# Side-chain requirements of a minibinder against a MarR family regulator

An arginine projecting from a strand, beside a helical surface rich in alanine, was the most distinctive residue of the site examined here. The target was a MarR family transcriptional regulator from Actinomycetes, and the binder was an 87-residue minibinder that faced it with two helices.

Target sequence: MDGISDSAAAAARDIRVVFSRLRRRLKDIAVDGLTPSQTAVLTRLWKEGPSSASALAGAEQVRPQSMATILAGLGQRGLIERSPDPNDGRRQVVSLTPAGRKRAESDRRAREEWLARTIQERYTEAERRVIVDALSLLERLTEH

Starting binder sequence: QEEEFEELEFEIEELRAEIEELKEDLEELEKVAEELKKEKKKSDGDDEIDELQEQIEFLKIIIEEYEDKLIYYEEKLFKLKRKMKKQ

The predicted pose of the binder on its target:
């Protein structure tokens, strides 16, 4: 094998499979009429603030044409707006409208509440502790 | 420095190709929007036409942002050339 231990390879496979299944399950909770891509952009703007359209395309790892479609849909719903970049008035940034911020906050709370309630119902306290510890370990994979 | 120069040249060529592709996509999208305007009754199709026009505007914005990035890279390459020549 390529110098990778059996346990590391198994973990890599299991992580990918489990996260794919969780992502699919969380999509089923979105009953608010936004696509997953639209929700992701709305959430990113809520978390990180205004951003350029090209930066959003890069961050979400989608093609520029796809991002243009996503943003047009959010704009049509009144959830985002364009404004001059405060650091360079010749450039534009995408930001949340008040309705967009409220929607992002509401959507985030609904998903988080469903997930917390489901975890409480399906797991013992000891099992929830294991999950929290495992997630802490997984967070190291996202460190640079 | 030679590695940095070659990497930047590659980035510039890739960005130019992508900008051209996006401009072709924009032109096609504008043709679709124009055909839709001709075929649709204004009162019922306005939301679809409005959304398509917003898509066009965002794509134009992204193309402009890529063009600004290209200018930045070209200026960086020019400065690097001058440093290497002054050696």
């Amino acid at each position: 094998m390529d110098g990778i231990s059996d346990s590391a390879a198994a973990a890599a496979r299991d992580i990918r499979v489990v996260f794919s299944r969780l992502r699919r399950r969380l999509k089923d909770i979105a009953v608010d009429g936004l696509t997953p891509s639209q929700t992701a952009v709305l959430t990113r703007l809520w978390k990180e603030g205004p951003s350029s359209a090209s930066a959003l395309a890069g961050a979400e790892q989608v093609r520029p044409q796809s991002m243009a479609t996503i943003l047009a849909g959010l704009g049509q719903r009144g959830l985002i707006e364009r404004s001059p970049d405060p650091n360079d008035g010749r450039r534009q940034v995408v930001s949340l409208t008040p309705a967009g911020r409220k929607r992002a906050e509401s959507d985030r709370r609904a998903r988080e509440e469903w997930l917390a309630r489901t975890i409480q119902e399906r797991y013992t306290e000891a099992e929830r502790r294991v999950i929290v510890d495992a997630l802490s370990l997984l967070e190291r994979l996202t460190e640079h | 420095q030679e590695e940095e120069f070659e990497e930047l040249e590659f980035e510039i060529e890739e960005l130019r190709a992508e900008i051209e592709e996006l401009k072709e996509d924009l032109e096609e999208l504008e043709k679709v929007a124009e055909e839709l305007k001709k075929e649709k009754k204004k009162s019922d199709g306005d939301d679809e036409i409005d959304e398509l026009q917003e898509q066009i505007e965002f794509l134009k914005i992204i193309i402009e942002e890529y063009e600004d990035k290209l200018i930045y890279y070209e200026e960086k390459l020019f400065k690097l050339k001058r440093k290497m020549k002054k050696q």

All structures and binding effects came from a computational model, and none was measured. Each candidate was made from the baseline, the best design up to that point, and its substitutions were discarded unless it became the new baseline.

## Helix 2 and the surface around target R82

The first candidate carried E57F, which replaced a binder glutamate that only grazed target R82. The substitution was predicted to impair binding. The new ring lay against R82, but binder I61 lost its own contact with that arginine, so the phenylalanine may simply have displaced a useful interaction.

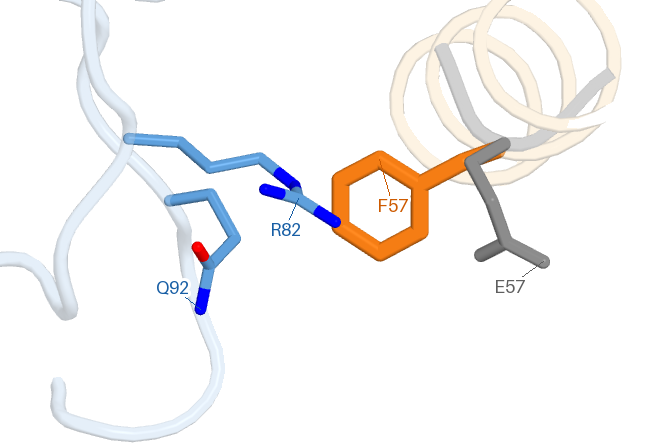
E57F near target R82 and Q92, with the old side chain in gray, the new one in orange and target residues in blue. Only one of the repeated predictions is pictured each time, with dashes for its possible hydrogen bonds; only those that persist from model to model count as bonds in the text.

K69D reversed the charge of a helix 2 lysine that had no consistent partner on the target. By the model, this candidate was far less likely to bind, and it could not be placed reliably. Direct contacts did not explain the result, although another carboxylate beside binder E65 and D68 might have destabilized the helix.

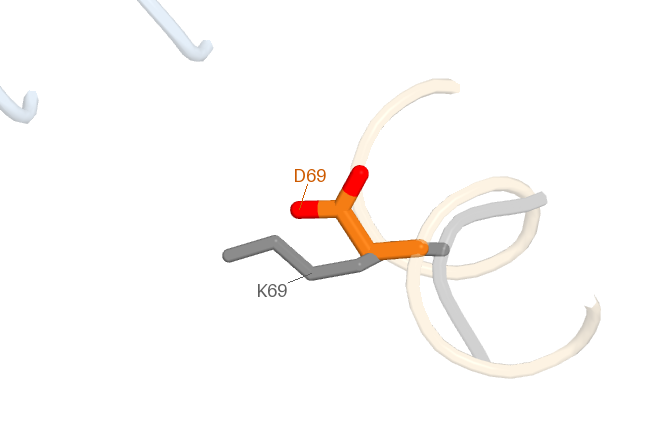
K69D, superimposed on the baseline pose, with no target residue near enough to draw.

In E51F/E54K/L59V, three interface residues changed together. Binder E51 had rested on target A72 and Q76, E54 had touched target A72 and formed a salt bridge with R82, and L59 had met target P64. The combination was predicted to be severely damaging and yielded no dependable complex. A lysine facing an arginine was a plausible source of repulsion, but its share could not be separated from the others.

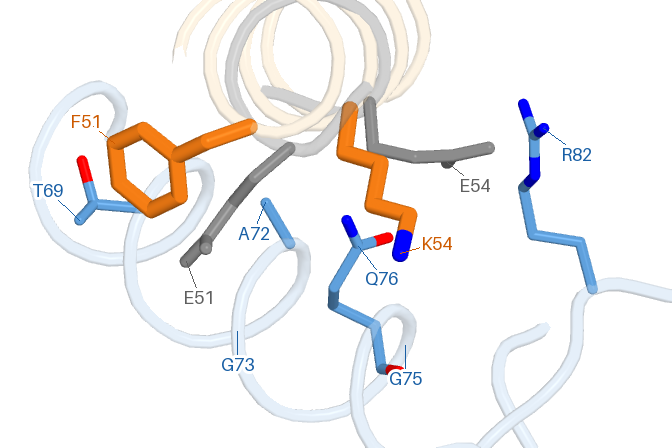
E51F and E54K on the baseline pose, near target A72, Q76 and R82.

I61A/I62P/D68G removed three side chains that had contacted the target: I61 at R82, I62 at A53, S54 and P64, and D68 through a salt bridge to R91. The result was expected to be a much weaker binder, and its placement was uncertain. Proline interrupts helical hydrogen bonding and glycine loosens helices, so helix 2 probably suffered along with its contacts.

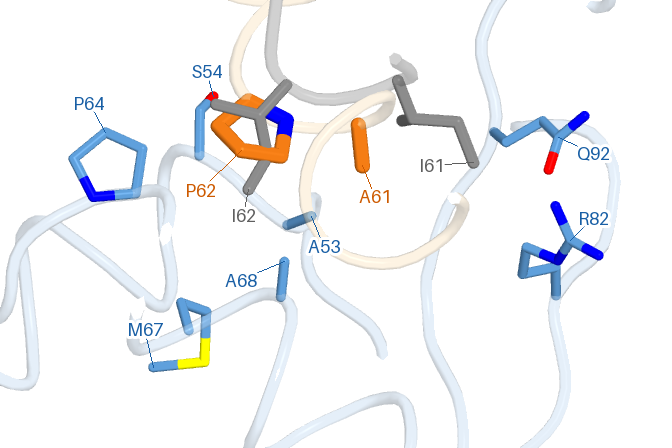
I62P and I61A on the baseline pose, with target A53, S54, P64 and R82.

## The flanks at target R63 and S54

On helix 1, E21P replaced a glutamate in marginal contact with target R63. The model rated this candidate less likely to bind. The proline made no persistent contact, and either the lost negative charge or a distorted helix could have been responsible.

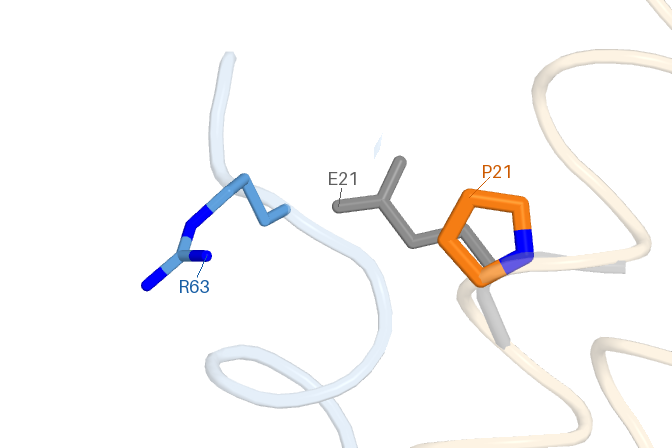
E21P beside target R63.

The next candidate was Q55L/I61N/E65L. Binder Q55 had lain against target A68 and T69, hydrogen bonding to the latter; I61 had met target R82; and E65 had hydrogen bonded to both the backbone and side chain of target S54. Binding was predicted to be greatly impaired, with no trustworthy pose. Leucine can form neither set of hydrogen bonds, and asparagine offers less nonpolar surface than isoleucine, so all three changes may have contributed.

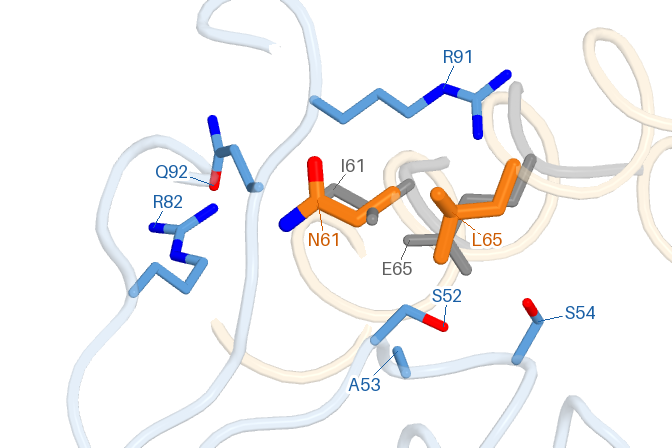
E65L and I61N overlaid on the baseline pose, near target S54, R82 and Q92.

E65F altered only the glutamate that was hydrogen bonded to target S54. This alone was predicted to be highly damaging, and the model found no convincing complex. Phenylalanine has no counterpart to the carboxylate oxygens, which suggested that the bonds to S54 helped to locate helix 2, although the bulk of the ring may also have mattered.

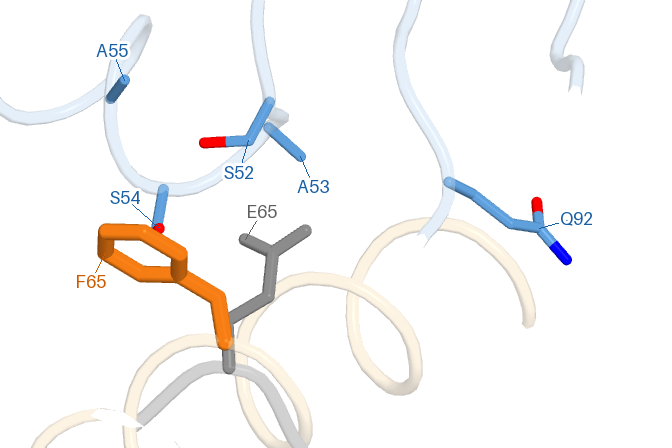
E65F on the baseline pose, beside target S52, A53 and S54.

## The hollow beside target L71 and its surroundings

F58W enlarged the binder aromatic residue that sat among target A68, L71, A72 and R82. It was predicted to be advantageous and was carried into the new baseline. Tryptophan kept all of those neighbours and also reached target A53 and V94. The larger indole apparently filled more of the mainly nonpolar hollow between the target's helices and strands.

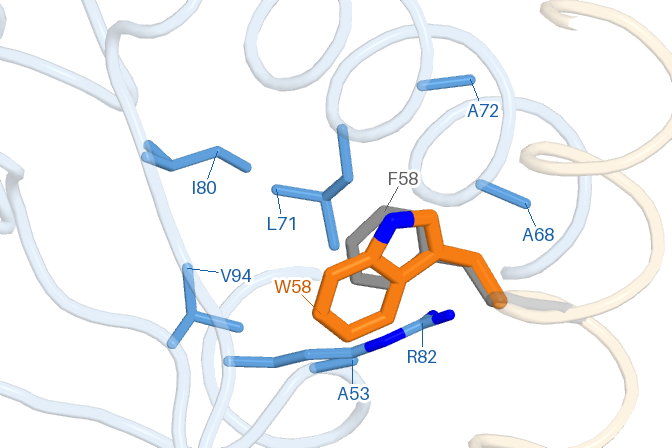
F58W among target A53, A68, L71, A72, R82 and V94.

L22M/L29K/E65T involved both helices. Binder L22 had touched target P64, L29 had brushed target Q65, and E65 had supplied the hydrogen bonds to target S54. A far weaker binder was expected, and no reliable arrangement emerged. Threonine is polar but probably too short to stand in for glutamate, a reading consistent with the earlier changes at binder position 65, though not isolated here.

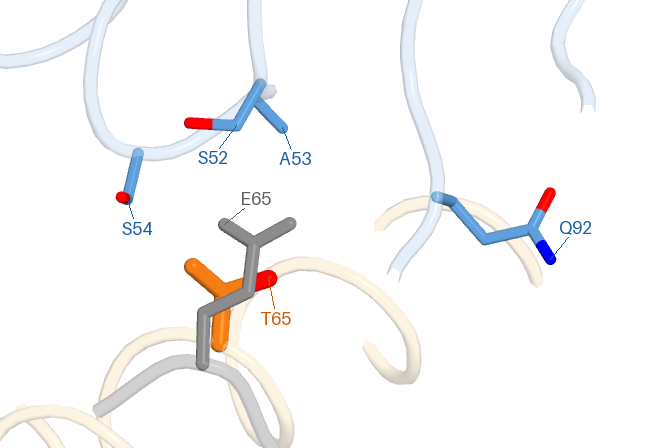
E65T with target S52, A53, S54 and Q92.

E64K reversed the charge of a helix 2 residue without any regular target contact. The model judged the candidate much less likely to bind and could not position it with confidence. The contacts offered no explanation, and neither did net charge alone, since K69D had shifted it the opposite way with a similar result.

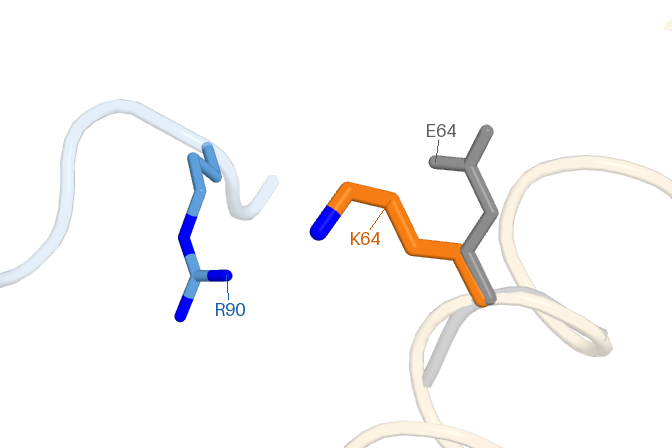
E64K superimposed on the baseline pose, near target R90.

In K31A/D47E/I62L, the original K31 had made no lasting contact, D47 had formed a backbone hydrogen bond with target Q76, and I62 had rested on target A53 and P64. Together the substitutions were predicted to impair binding. L62 added contacts with target S54 and A68, whereas E47 only skimmed Q76 and A31 stayed uninvolved. The lost hydrogen bond may have outweighed the added packing, but the cause remained unresolved.

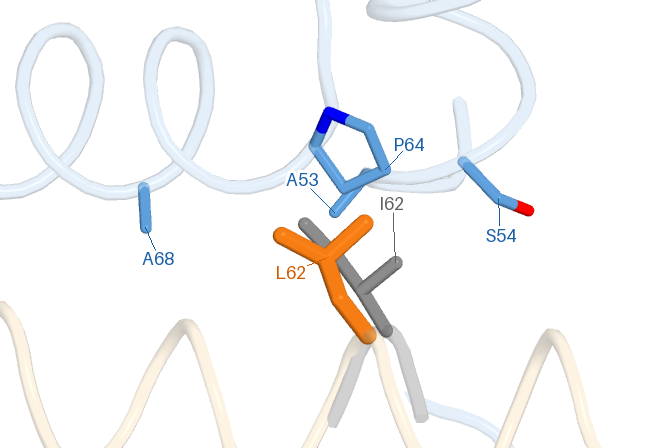
I62L among target A53, S54, P64 and A68.

E51Q neutralized a glutamate lying against target A72 and Q76. It was predicted to be tolerated, with essentially no change, and the baseline was kept. Glutamine retained only the Q76 contact, implying that neither the charge nor the contact with A72 mattered much at this position.

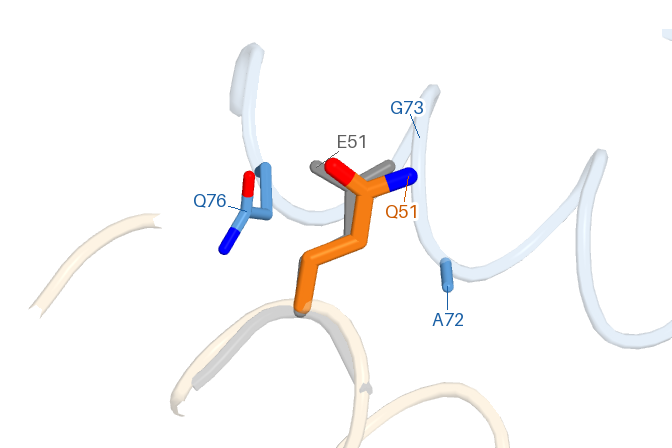
E51Q beside target A72, G73 and Q76.

## The target ridge from R63 to A72

E21L/D25T/L29F changed the target-facing side of helix 1. In the baseline, E21 formed a salt bridge with target R63, D25 lay against target Q65, and L29 just reached the same glutamine. The set was predicted to be very damaging, leaving no credible pose. Loss of the salt bridge was one possible reason, and crowding by the phenylalanine was another.

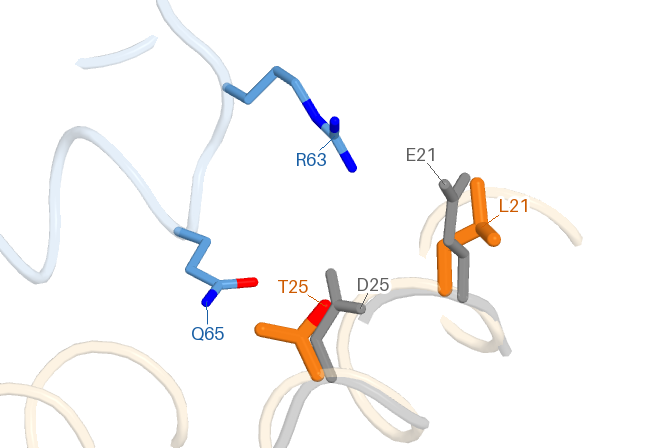
D25T and E21L on the baseline pose, with target R63 and Q65.

L59Y put a tyrosine in place of the leucine that met target P64. This candidate was expected to bind far more weakly. The binder shifted, Y59 found no stable partner, and binder D25 lost target Q65. The space beside P64 was probably too confined for a long, rigid aromatic side chain.

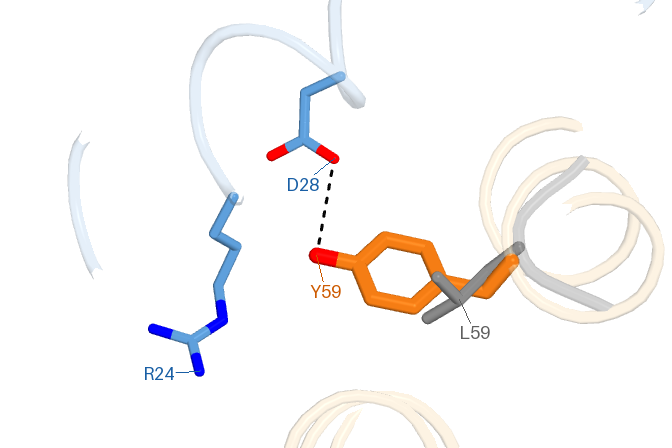
L59Y, with the baseline binder laid onto the candidate's pose, near target R24 and D28.

E54F/Q55I/L59I replaced E54, which touched target A72 and paired with R82; Q55, which met target A68 and hydrogen bonded to T69; and L59, next to target P64. By the model, binding was about as likely as before, so the baseline stood. F54 lay on target A72 and Q76, I55 on target T69 and A72, and I59 on target A68, while binder D47 lost its bond to Q76. New nonpolar packing seemed to offset the lost polar interactions.

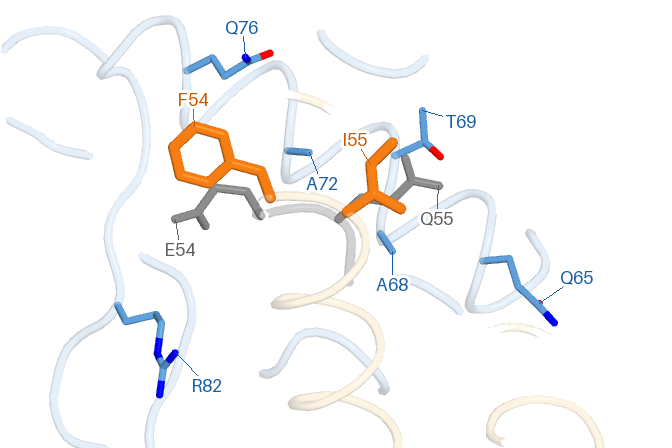
Q55I and E54F near target A68, T69, A72, Q76 and R82.

L22A/E35A/I62L shortened the leucine at target P64, removed a glutamate with no steady partner, and exchanged the isoleucine at target A53 and P64. The combination was predicted to improve binding and became the baseline. A22 still touched P64, and L62 extended its contacts to target S54, M67 and A68, although the hydrogen bonds from binder D47 to target Q76 and from binder Q55 to target T69 disappeared. Because I62L had also appeared in an unfavorable candidate, its companions mattered. The smaller A22 may have let the leucine settle more closely around P64.

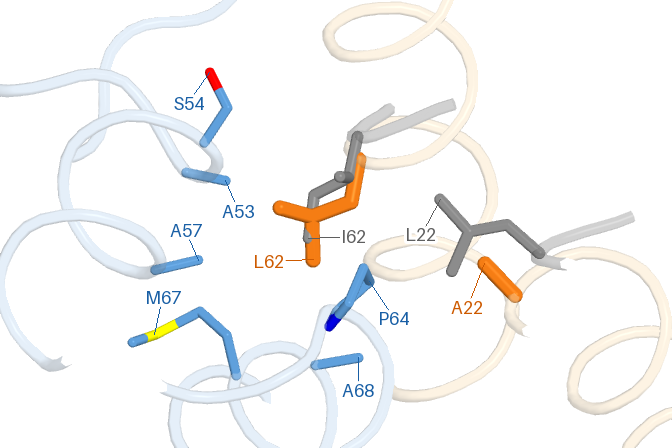
I62L and L22A with target A53, S54, P64, M67 and A68.

In D25A/E34A/Q55I, the outgoing D25 had touched target Q65, E34 had lacked a consistent contact, and Q55 had by then come to rest on target T69 and A72. This candidate was expected to be a stronger binder, and all three substitutions were carried forward. A25 kept the Q65 contact, and I55 added target A68 to T69 and A72. With the glutamine's hydrogen bond already gone, a nonpolar side chain plausibly suited these methyl-bearing residues better, though the two helix-favoring alanines may also have helped.

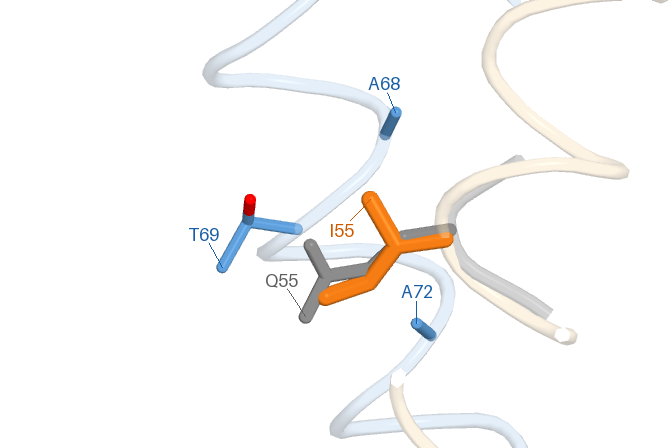
Q55I against target A68, T69 and A72.

A25T/E54M/E57R changed the alanine at target Q65, the glutamate at target A72 and the glutamate at the fringe of target R82. It was predicted to be damaging. T25 and M54 kept the same partners, R57 made no sustained contact, and binder I55 lost target A68 and T69. Removing two acids and adding an arginine near R82 may have eased this part of helix 2 away from the target.

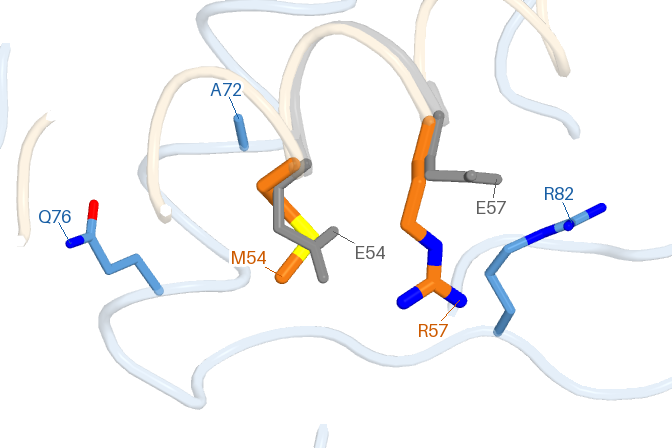
E54M and E57R near target A72, Q76 and R82.

A25G/E51A/I55L altered the binder residues that met target Q65, target Q76 and the target A68, T69 and A72 patch, respectively. The model found this candidate far less likely to bind. The pose moved, and none of the new residues held a contact. Glycine may have loosened helix 1 while the other changes weakened the packing of helix 2, but their effects were not separable.

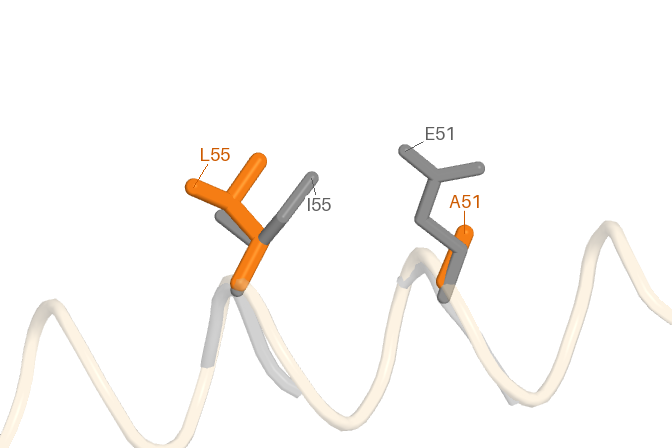
I55L and E51A, with the baseline binder laid onto the candidate's pose and no target residue near enough to draw.

## The interface as a whole

The best design carried L22A/D25A/E34A/E35A/Q55I/F58W/I62L. It was expected to be a far stronger binder than the starting design, and its interface was modelled with confidence.

Final binder sequence: QEEEFEELEFEIEELRAEIEEAKEALEELEKVAAALKKEKKKSDGDDEIDELQEIIEWLKILIEEYEDKLIYYEEKLFKLKRKMKKQ

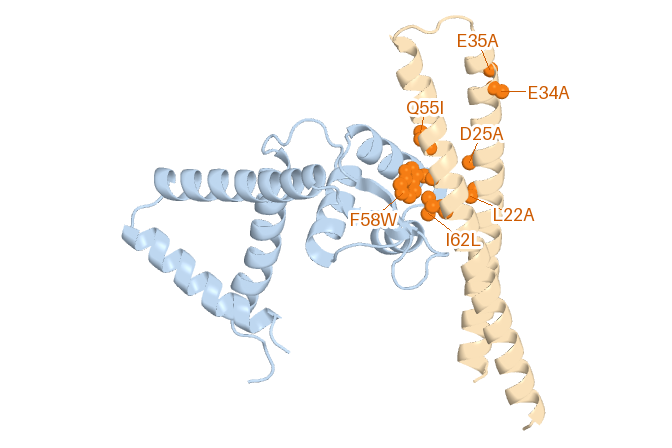
The final complex, with the target in pale blue, the binder in pale orange and side chains that differ from the start as orange spheres.

The predictions favored a nonpolar stripe along helix 2, centred on a large aromatic residue in the hollow lined by target A53, A68, L71, A72, R82 and V94. F58W, which supplied that residue, was the only substitution predicted to help when tested alone. Medium-sized aliphatic side chains suited the binder positions around it: I55 on target A68, T69 and A72, L59 on target P64, Q65 and A68, and L62 between target A53, P64 and M67. Binder I61 and Y66 bordered the stripe, the former at target R82 and the latter at target S54 and P64. On helix 1, small alanines at positions 22 and 25 were favored, although they, like I55 and L62, were assessed only in combinations.

At the edges, the predictions favored keeping binder E65 to hydrogen bond with target S54 and binder E21 to pair with target R63, whereas the charge at binder position 51 appeared dispensable. They argued against aromatic residues at binder positions 57, 59 and 65, against proline or glycine within the helices, and against charge reversals at binder E64 and K69, even though neither made a regular contact with the target.